The target was the MIP18 family protein YitW from Bacillales: MEDSRTALLMEKLEEVVDPDLQIDIVNLGLIYSIDFPDEDYCHIRMTMTSMGCPHTGTIVAEVKYLAEQTFPELNEVQVELVWSPPWTKDRLSSLARYALGVHM

The starting binder was this nanobody, numbered sequentially along its chain: QVQLVESGGGLVQPGGSLRLSCAASGFTISKRILTWVRQAPGKGPEWIAVIWISGITYRTDSTKGRFTISRDNAKNTLYLQMTSLKPEDTALYYCAKIRGGLDIDGFLYRGPGTQVTVSS

Predicted complex (target, then binder):
């Protein structure tokens, strides 16, 4: 069930771009979940298109920063990098598939 | 409060040109992925073009390169330049922010649209 806070943060996270692909992490399907377990806490699960991407640390830090700026009342934002389930091209939005030339 | 207001539509002869404007308020257009969408009578919405935060643009093949999206960040305004207009381009044109990708039925917000009518 989508929370209005989740929708707002997803909109902001479109500002975070994978520098190799030049597509934002939302349209790449890198955000697996955004949860607010209580009033003071936000938990974000995300992945990358491959393990060992040199930009991973920068992207994770940017996600945390934007969530903190979007919800300054929170005590903590946790960004958890996960590899299961592994990312696949099925995660791409229709727009991202078109931009990357991954048609069908 | 987020608001998008389109203008520049009207009646035009085949082969003509129009520039549609979409004035945005309540947010900065250069920090959003924005689209132009059209809806002809009796048809579902059709995506026309998108501009990414970076400024890179993509457009639907169906218009055969005749329509170009752009923006003026200083005026917080999105544009659609239309050329070589045909009767099949007759539609309500609106700008929109689509929820995560090109889910045309899943708008986060859109304008009321501006009518374009192409007839001789």
């Amino acid at each position: 069930m989508e929370d209005s806070r989740t929708a707002l943060l997803m909109e902001k996270l479109e500002e975070v771009v994978d520098p190799d692909l030049q597509i934002d992490i939302v349209n790449l399907g890198l955000i697996y979940s955004i949860d607010f377990p209580d009033e003071d806490y936000c938990h974000i699960r995300m992945t990358m298109t491959s393990m060992g991407c040199p930009h991973t640390g920068t992207i994770v830090a940017e996600v945390k920063y934007l969530a903190e700026q979007t919800f300054p009342e929170l005590n903590e934002v946790q960004v958890e990098l996960v590899w299961s389930p592994p990312w696949t091209k099925d995660r791409l939005s229709s727009l991202a598939r078109y931009a990357l030339g991954v048609h069908m | 409060q987020v608001q998008l207001v389109e203008s520049g539509g009207g009646l035009v002869q085949p082969g003509g040109s129009l520039r549609l404007s979409c004035a945005a308020s309540g947010f900065t257009i250069s920090k959003r992925i924005l689209t132009w969408v059209r809806q002809a009578p009796g048809k579902g919405p059709e995506w026309i073009a998108v501009i990414w935060i970076s400024g890179i643009t993509y457009r639907t093949d169906s218009t055969k390169g005749r329509f170009t999206i752009s923006r003026d960040n200083a005026k917080n305004t999105l544009y659609l330049q239309m050329t070589s207009l045909k009767p099949e381009d007759t539609a309500l044109y609106y700008c929109a922010k689509i929820r995560g990708g090109l889910d045309i039925d899943g708008f986060l917000y859109r304008g009321p649209g501006t009518q374009v009518t192409v007839s001789s």

All structures, and all verdicts on whether a mutation strengthened, weakened or preserved binding, were computed rather than measured.

## Variant 1

The binder mutations I33→Y + Y58→I + G100→H ranked about level with the start. Y33 kept isoleucine's contact with target E14 and also reached N27, while I58 lay against target Y98 and A99 as tyrosine had. H100 packed on target M10 and V26, where glycine offered little. The added contacts brought no net gain, so the starting design was kept.

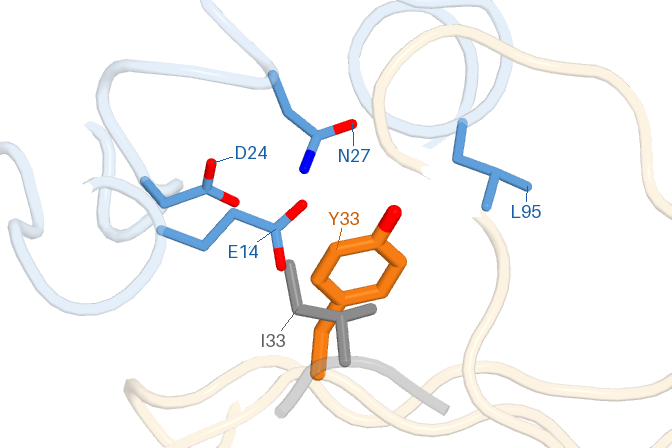
I33→Y near target E14, D24, N27 and L95, with the old side chain gray, the new one orange and target residues blue. Here and below, any dashes link polar atoms that lie close in one sampled model; the text goes by what most predictions agree on, which may be fewer bonds.

## Variant 2

R32→K + V50→L + K97→R was predicted to weaken binding greatly. Binder R32 and K97 had formed salt bridges with target E11 and E14 respectively, and V50 had touched target L95. The variant could not be placed reliably. Both positive charges survived, which suggests that side-chain shape and reach mattered too.

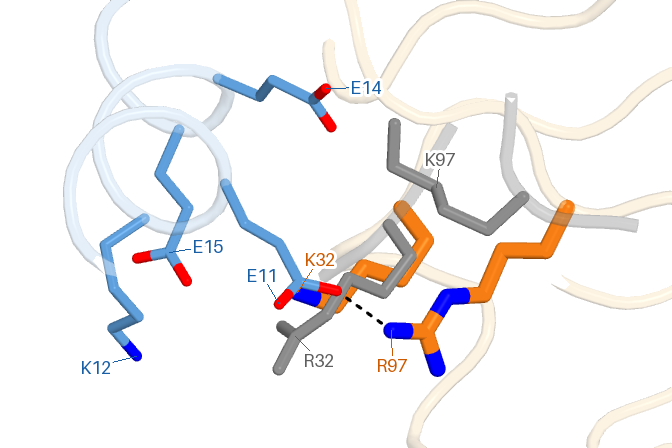
R32→K + K97→R near target E11, K12, E14 and E15.

## Variant 3

R32→S + K97→F ranked far below the start. No trustworthy pose emerged, but neither serine nor phenylalanine can form a salt bridge, so leaving target E11 and E14 without these partners was a plausible cause.

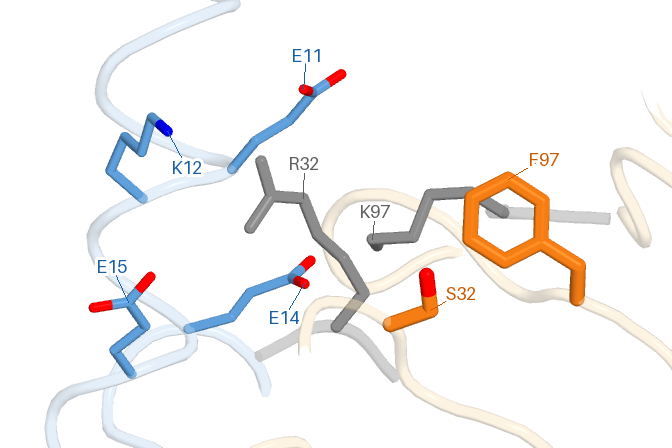
R32→S + K97→F beside target E11, K12, E14 and E15.

## Variant 4

G100→P + L102→G outperformed the start in silico and became the best design so far. Where glycine had only grazed the surface, P100 packed against target M10, E11 and E14. G102 gave up leucine's packing on target S94 and L95, while binder D103 gained a hydrogen bond to S94. Proline stiffens a backbone and glycine frees it, so together they may have reseated CDR3, outweighing contacts lost at target Y98.

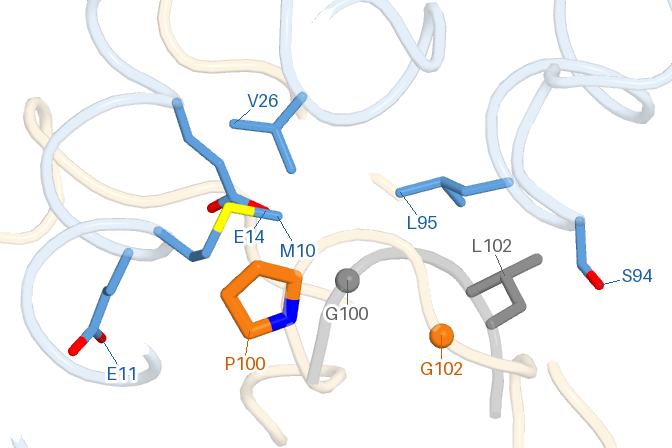
G100→P + L102→G with target M10, E11, E14, S94 and L95.

## Variant 5

Adding V50→I + I104→W left predicted binding essentially unchanged, and neither was kept. Position 50 still touched target L95. W104 now reached it too, whereas I104 had hardly met the target, but this extra hydrophobic contact brought no evident benefit.

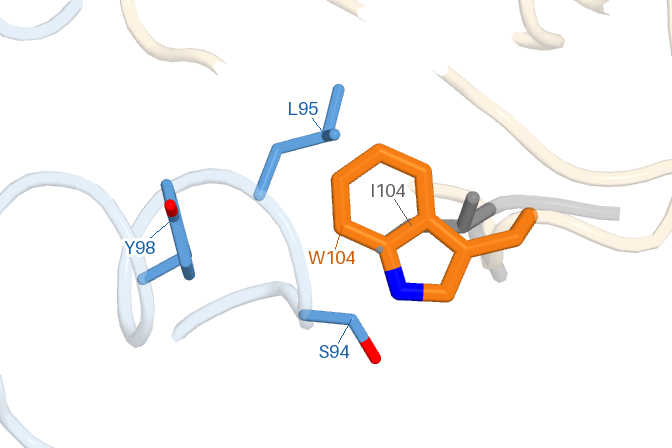
I104→W near target S94, L95 and Y98.

## Variant 6

With I53→K + I104→Y, the design ranked far lower than variant 4. In the starting design, I53 had rested against target E14 and E15, so lysine might have seemed a natural partner for those acids. No dependable pose was found, leaving the drop unexplained.

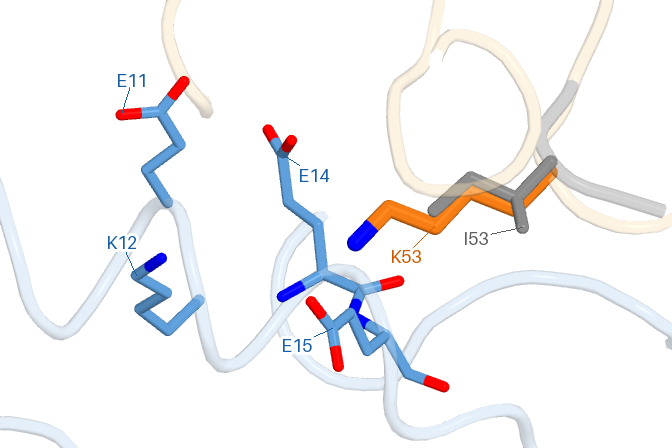
I53→K near target E11, K12, E14 and E15.

## Variant 7

W52→N + L108→H underperformed in silico. The broad ring of binder W52 had covered target I23, N27, L95 and A99, whereas the small, polar asparagine only brushed Q22. Position 108 stayed marginal to target E11. Lost packing was a likely cause, although binder Y109 also lost its hydrogen bond to E11.

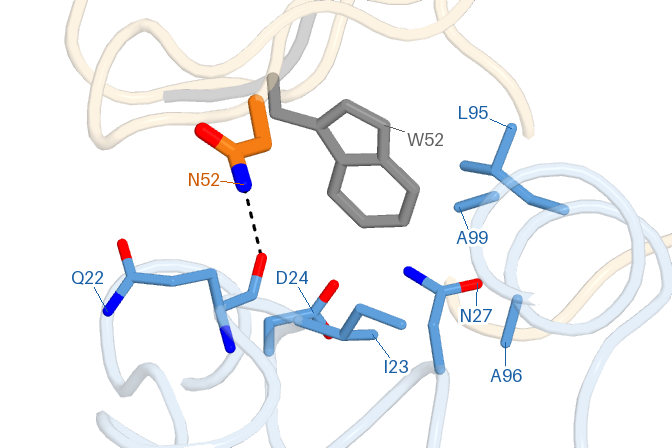
W52→N among target Q22, I23, N27, L95 and A99.

## Variant 8

A large weakening of binding was predicted for K97→D + P100→L. Aspartate reversed the charge that had paired with target E14, and leucine replaced the ring resting on target M10, E11 and E14. Repulsion was a reasonable suspect, though there was no reliable structure to check.

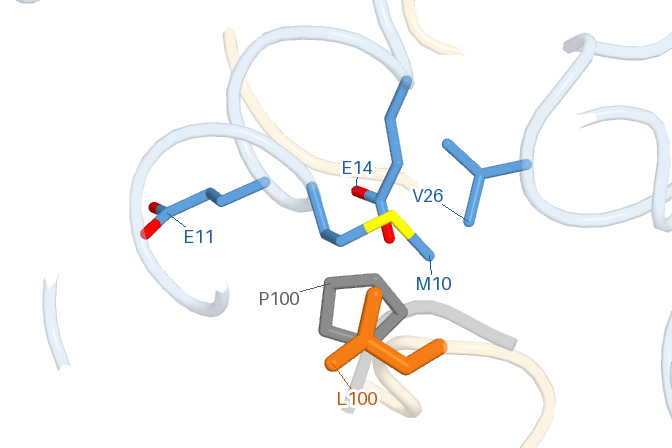
P100→L near target M10, E11, E14 and V26.

## Variant 9

R32→P + P100→D ranked lower than the best design so far. P32 held no steady contact, forfeiting arginine's salt bridge to target E11. D100 packed on target M10 and V26 but brought a negative charge near E14. Both mutations probably made the binder a poorer match for this acidic helix.

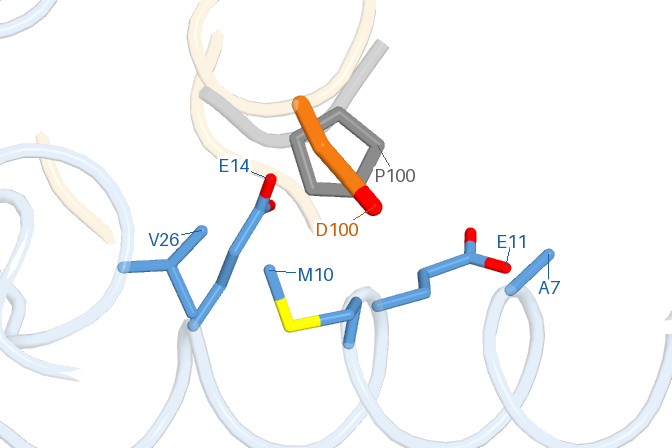
P100→D beside target M10, E11, E14 and V26.

## Variant 10

Y58→L + K97→H was predicted to weaken binding. L58 traded tyrosine's contacts with target H103 for packing on Y98, and still touched A99. H97, shorter than lysine and mostly uncharged, lost the salt bridge to target E14, and binder R32 and Y109 lost contacts with target E11. Position 97 seemed the likelier cause.

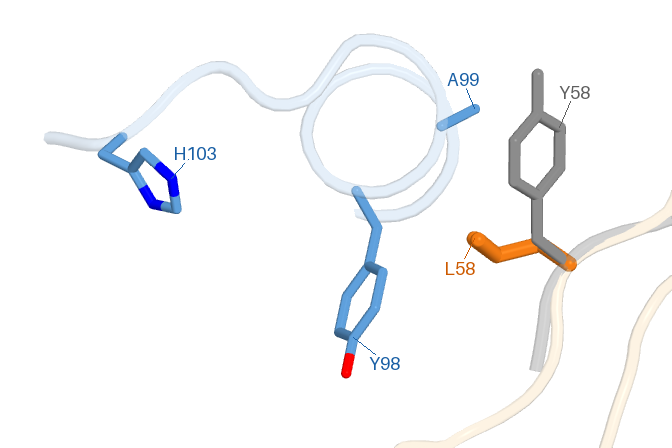
Y58→L with target Y98, A99 and H103.

## Variant 11

W52→I + Y58→L + I104→M ranked far higher than variant 4 and became the best design so far. Of tryptophan's partners, I52 kept only target L95. L58 again lay on target Y98 and A99, and M104 reached L95 and Y98 from a previously marginal position. Binder R32 also gained a salt bridge to target E15.

Aliphatic side chains apparently fitted this hydrophobic helix face well as a group, though no single mutation could be credited. The presence of L58 here added to the suspicion on K97→H in variant 10.

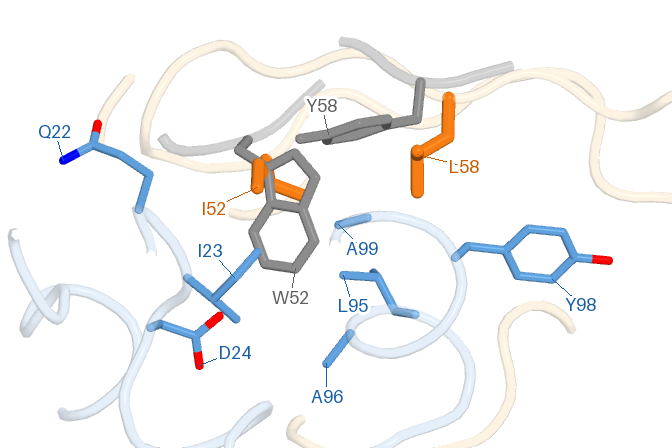
W52→I + Y58→L near target I23, L95, Y98 and A99.

## Variant 12

Against variant 11, I33→V + I52→L + I53→P underperformed in silico. V33 still packed on target E14, adding a backbone hydrogen bond to it and contact with L95. L52 preserved the packing on target L95. P53, however, largely withdrew from target E14 and V17, and binder P100 lost its contact with E14. Those losses may have outweighed the gains.

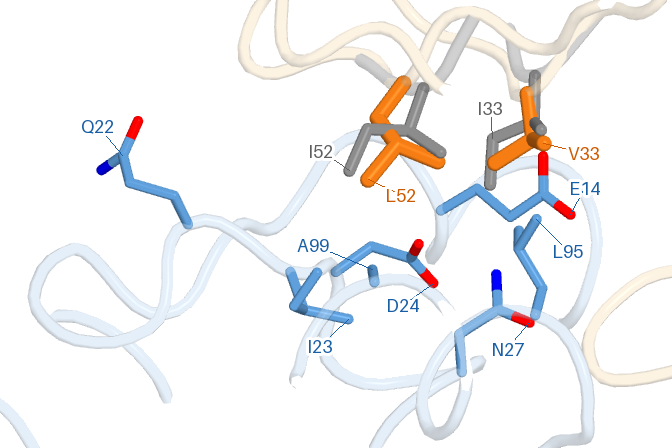
I33→V + I52→L near target E14, I23, N27 and L95.

## Variant 13

I52→L + I53→V was predicted to strengthen binding, replacing variant 11 as the best design so far. L52 stayed on target L95, V53 kept target V17 while releasing E14, and binder I56 gained packing on target Q22. Because variant 12 shared L52, its decline probably came from V33 or P53.

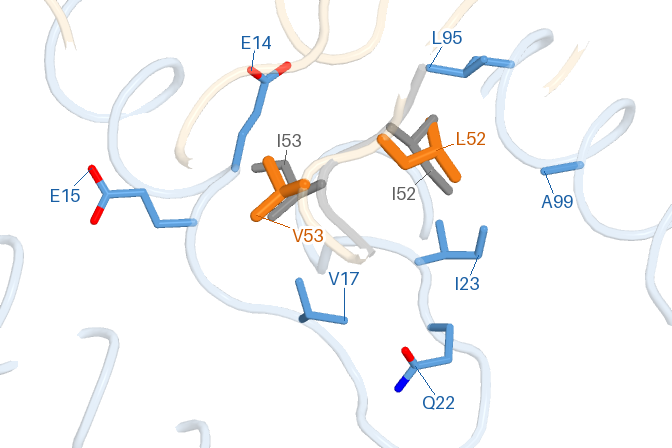
I52→L + I53→V with target E14, V17, Q22 and L95.

## Variant 14

I33→V + K97→N ranked far lower than variant 13. V33 retained target L95 but no longer touched E14, and neutral N97 lost the salt bridge to that same glutamate. Binder Y109's hydrogen bond to target E11 disappeared too. Disengagement from the acidic helix was the likely explanation.

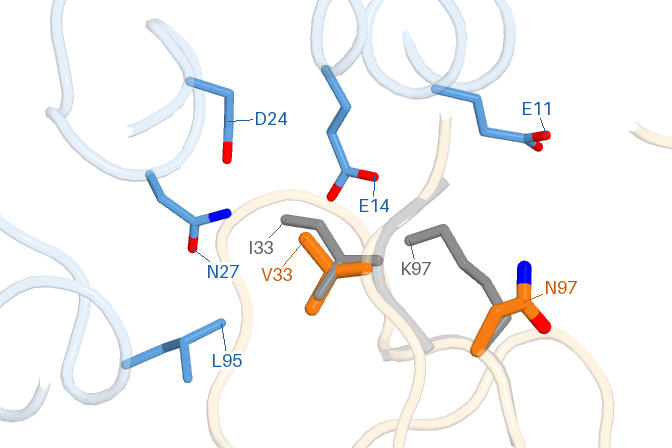
I33→V + K97→N near target E11, E14 and L95.

## Variant 15

I33→R + G101→N underperformed by a wide margin in silico. I33 had packed against target E14 and L95, while G101 had only skimmed the target around V26 and N27. Larger polar side chains may have crowded these sites, but without a credible pose this remained a guess.

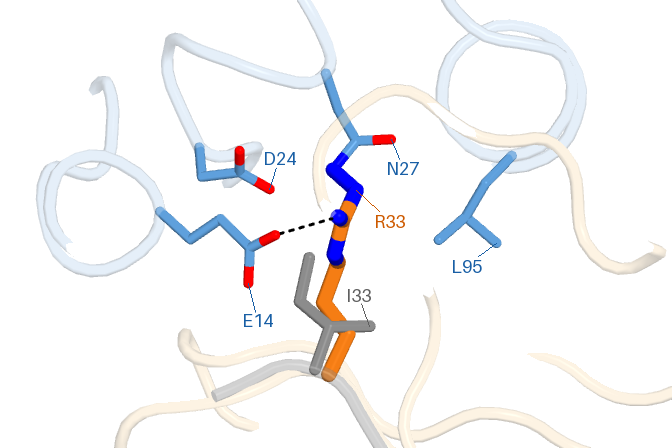
I33→R among target E14, D24, N27 and L95.

## Variant 16

For S54→N + P100→G + M104→Y, predicted binding weakened sharply. N54 still hydrogen-bonded to target Q22 but lost serine's packing there. G100 surrendered proline's contacts with target M10, E11 and E14, and Y104 touched target M10 instead of L95. Binder L52 and L58 also came away from target L95 and Y98, suggesting a disturbance across the interface.

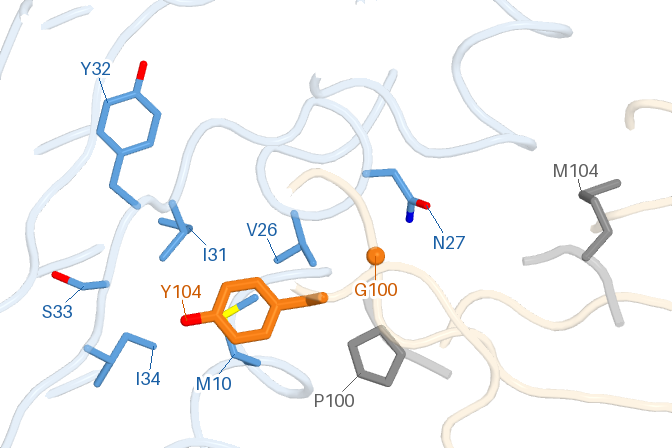
P100→G + M104→Y near target M10, V26 and N27.

## Variant 17

I33→H + P100→W ranked far below the best design so far. H33 kept isoleucine's partners and added hydrogen bonds to target D24 and N27. W100 lay on target A7 and M10, leaving E11 and E14, and binder V53 lost target V17. Tryptophan may have been too bulky, and new hydrogen bonds do not always repay the cost of burying polar groups.

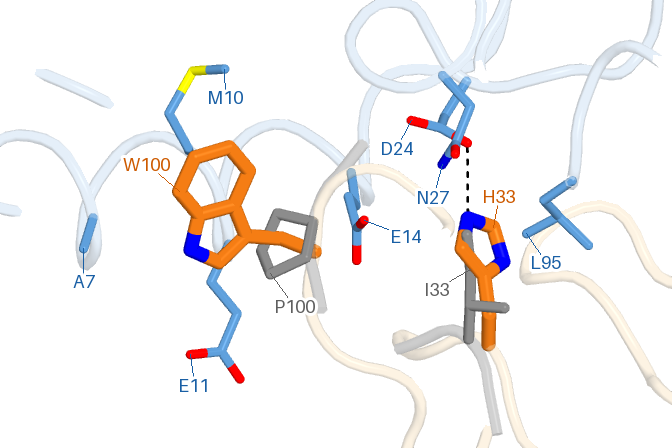
I33→H + P100→W with target A7, M10, E14, D24 and N27.

## What the predictions favored

The best design overall was variant 13, which ranked far higher than the start and had a confidently predicted interface. It carried W52→L + I53→V + Y58→L + G100→P + L102→G + I104→M.

Its sequence was: QVQLVESGGGLVQPGGSLRLSCAASGFTISKRILTWVRQAPGKGPEWIAVILVSGITLRTDSTKGRFTISRDNAKNTLYLQMTSLKPEDTALYYCAKIRPGGDMDGFLYRGPGTQVTVSS

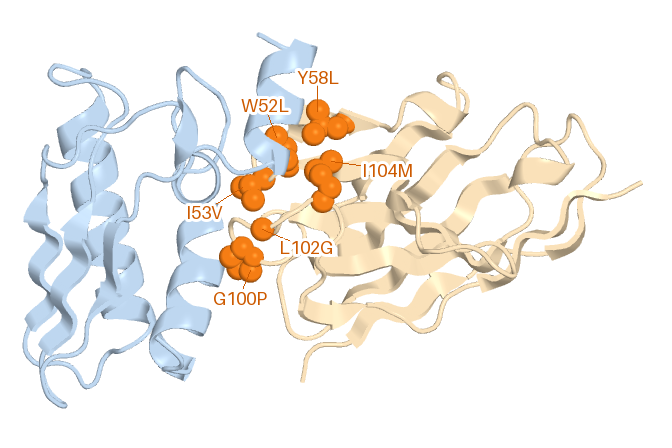
The final complex, with the target pale blue, the binder pale orange and side chains that differ from the start as orange spheres.

Opposite the target's acidic helix, the predictions favored positive charge: binder R32 paired with target E11 and E15, and binder K97 with E14. Binder Y109 added a hydrogen bond to target E11, and compact P100, introduced with G102, packed against the same helix.

Against target L95, Y98 and A99, they favored medium-sized hydrophobic side chains, namely binder I33, L52, L58 and M104, alongside framework W47. Binder V53 covered target V17, while binder S54 and I56 engaged target Q22.

The predictions argued against replacing binder R32 or K97, since every such variant ranked lower, even with the charge preserved. They also disfavored variants that replaced P100 or introduced N52, K53, P53, Y104, or valine, arginine or histidine at 33. These mutations always came with others, so the recurring patterns, especially at 97, are firmer guides than any single result.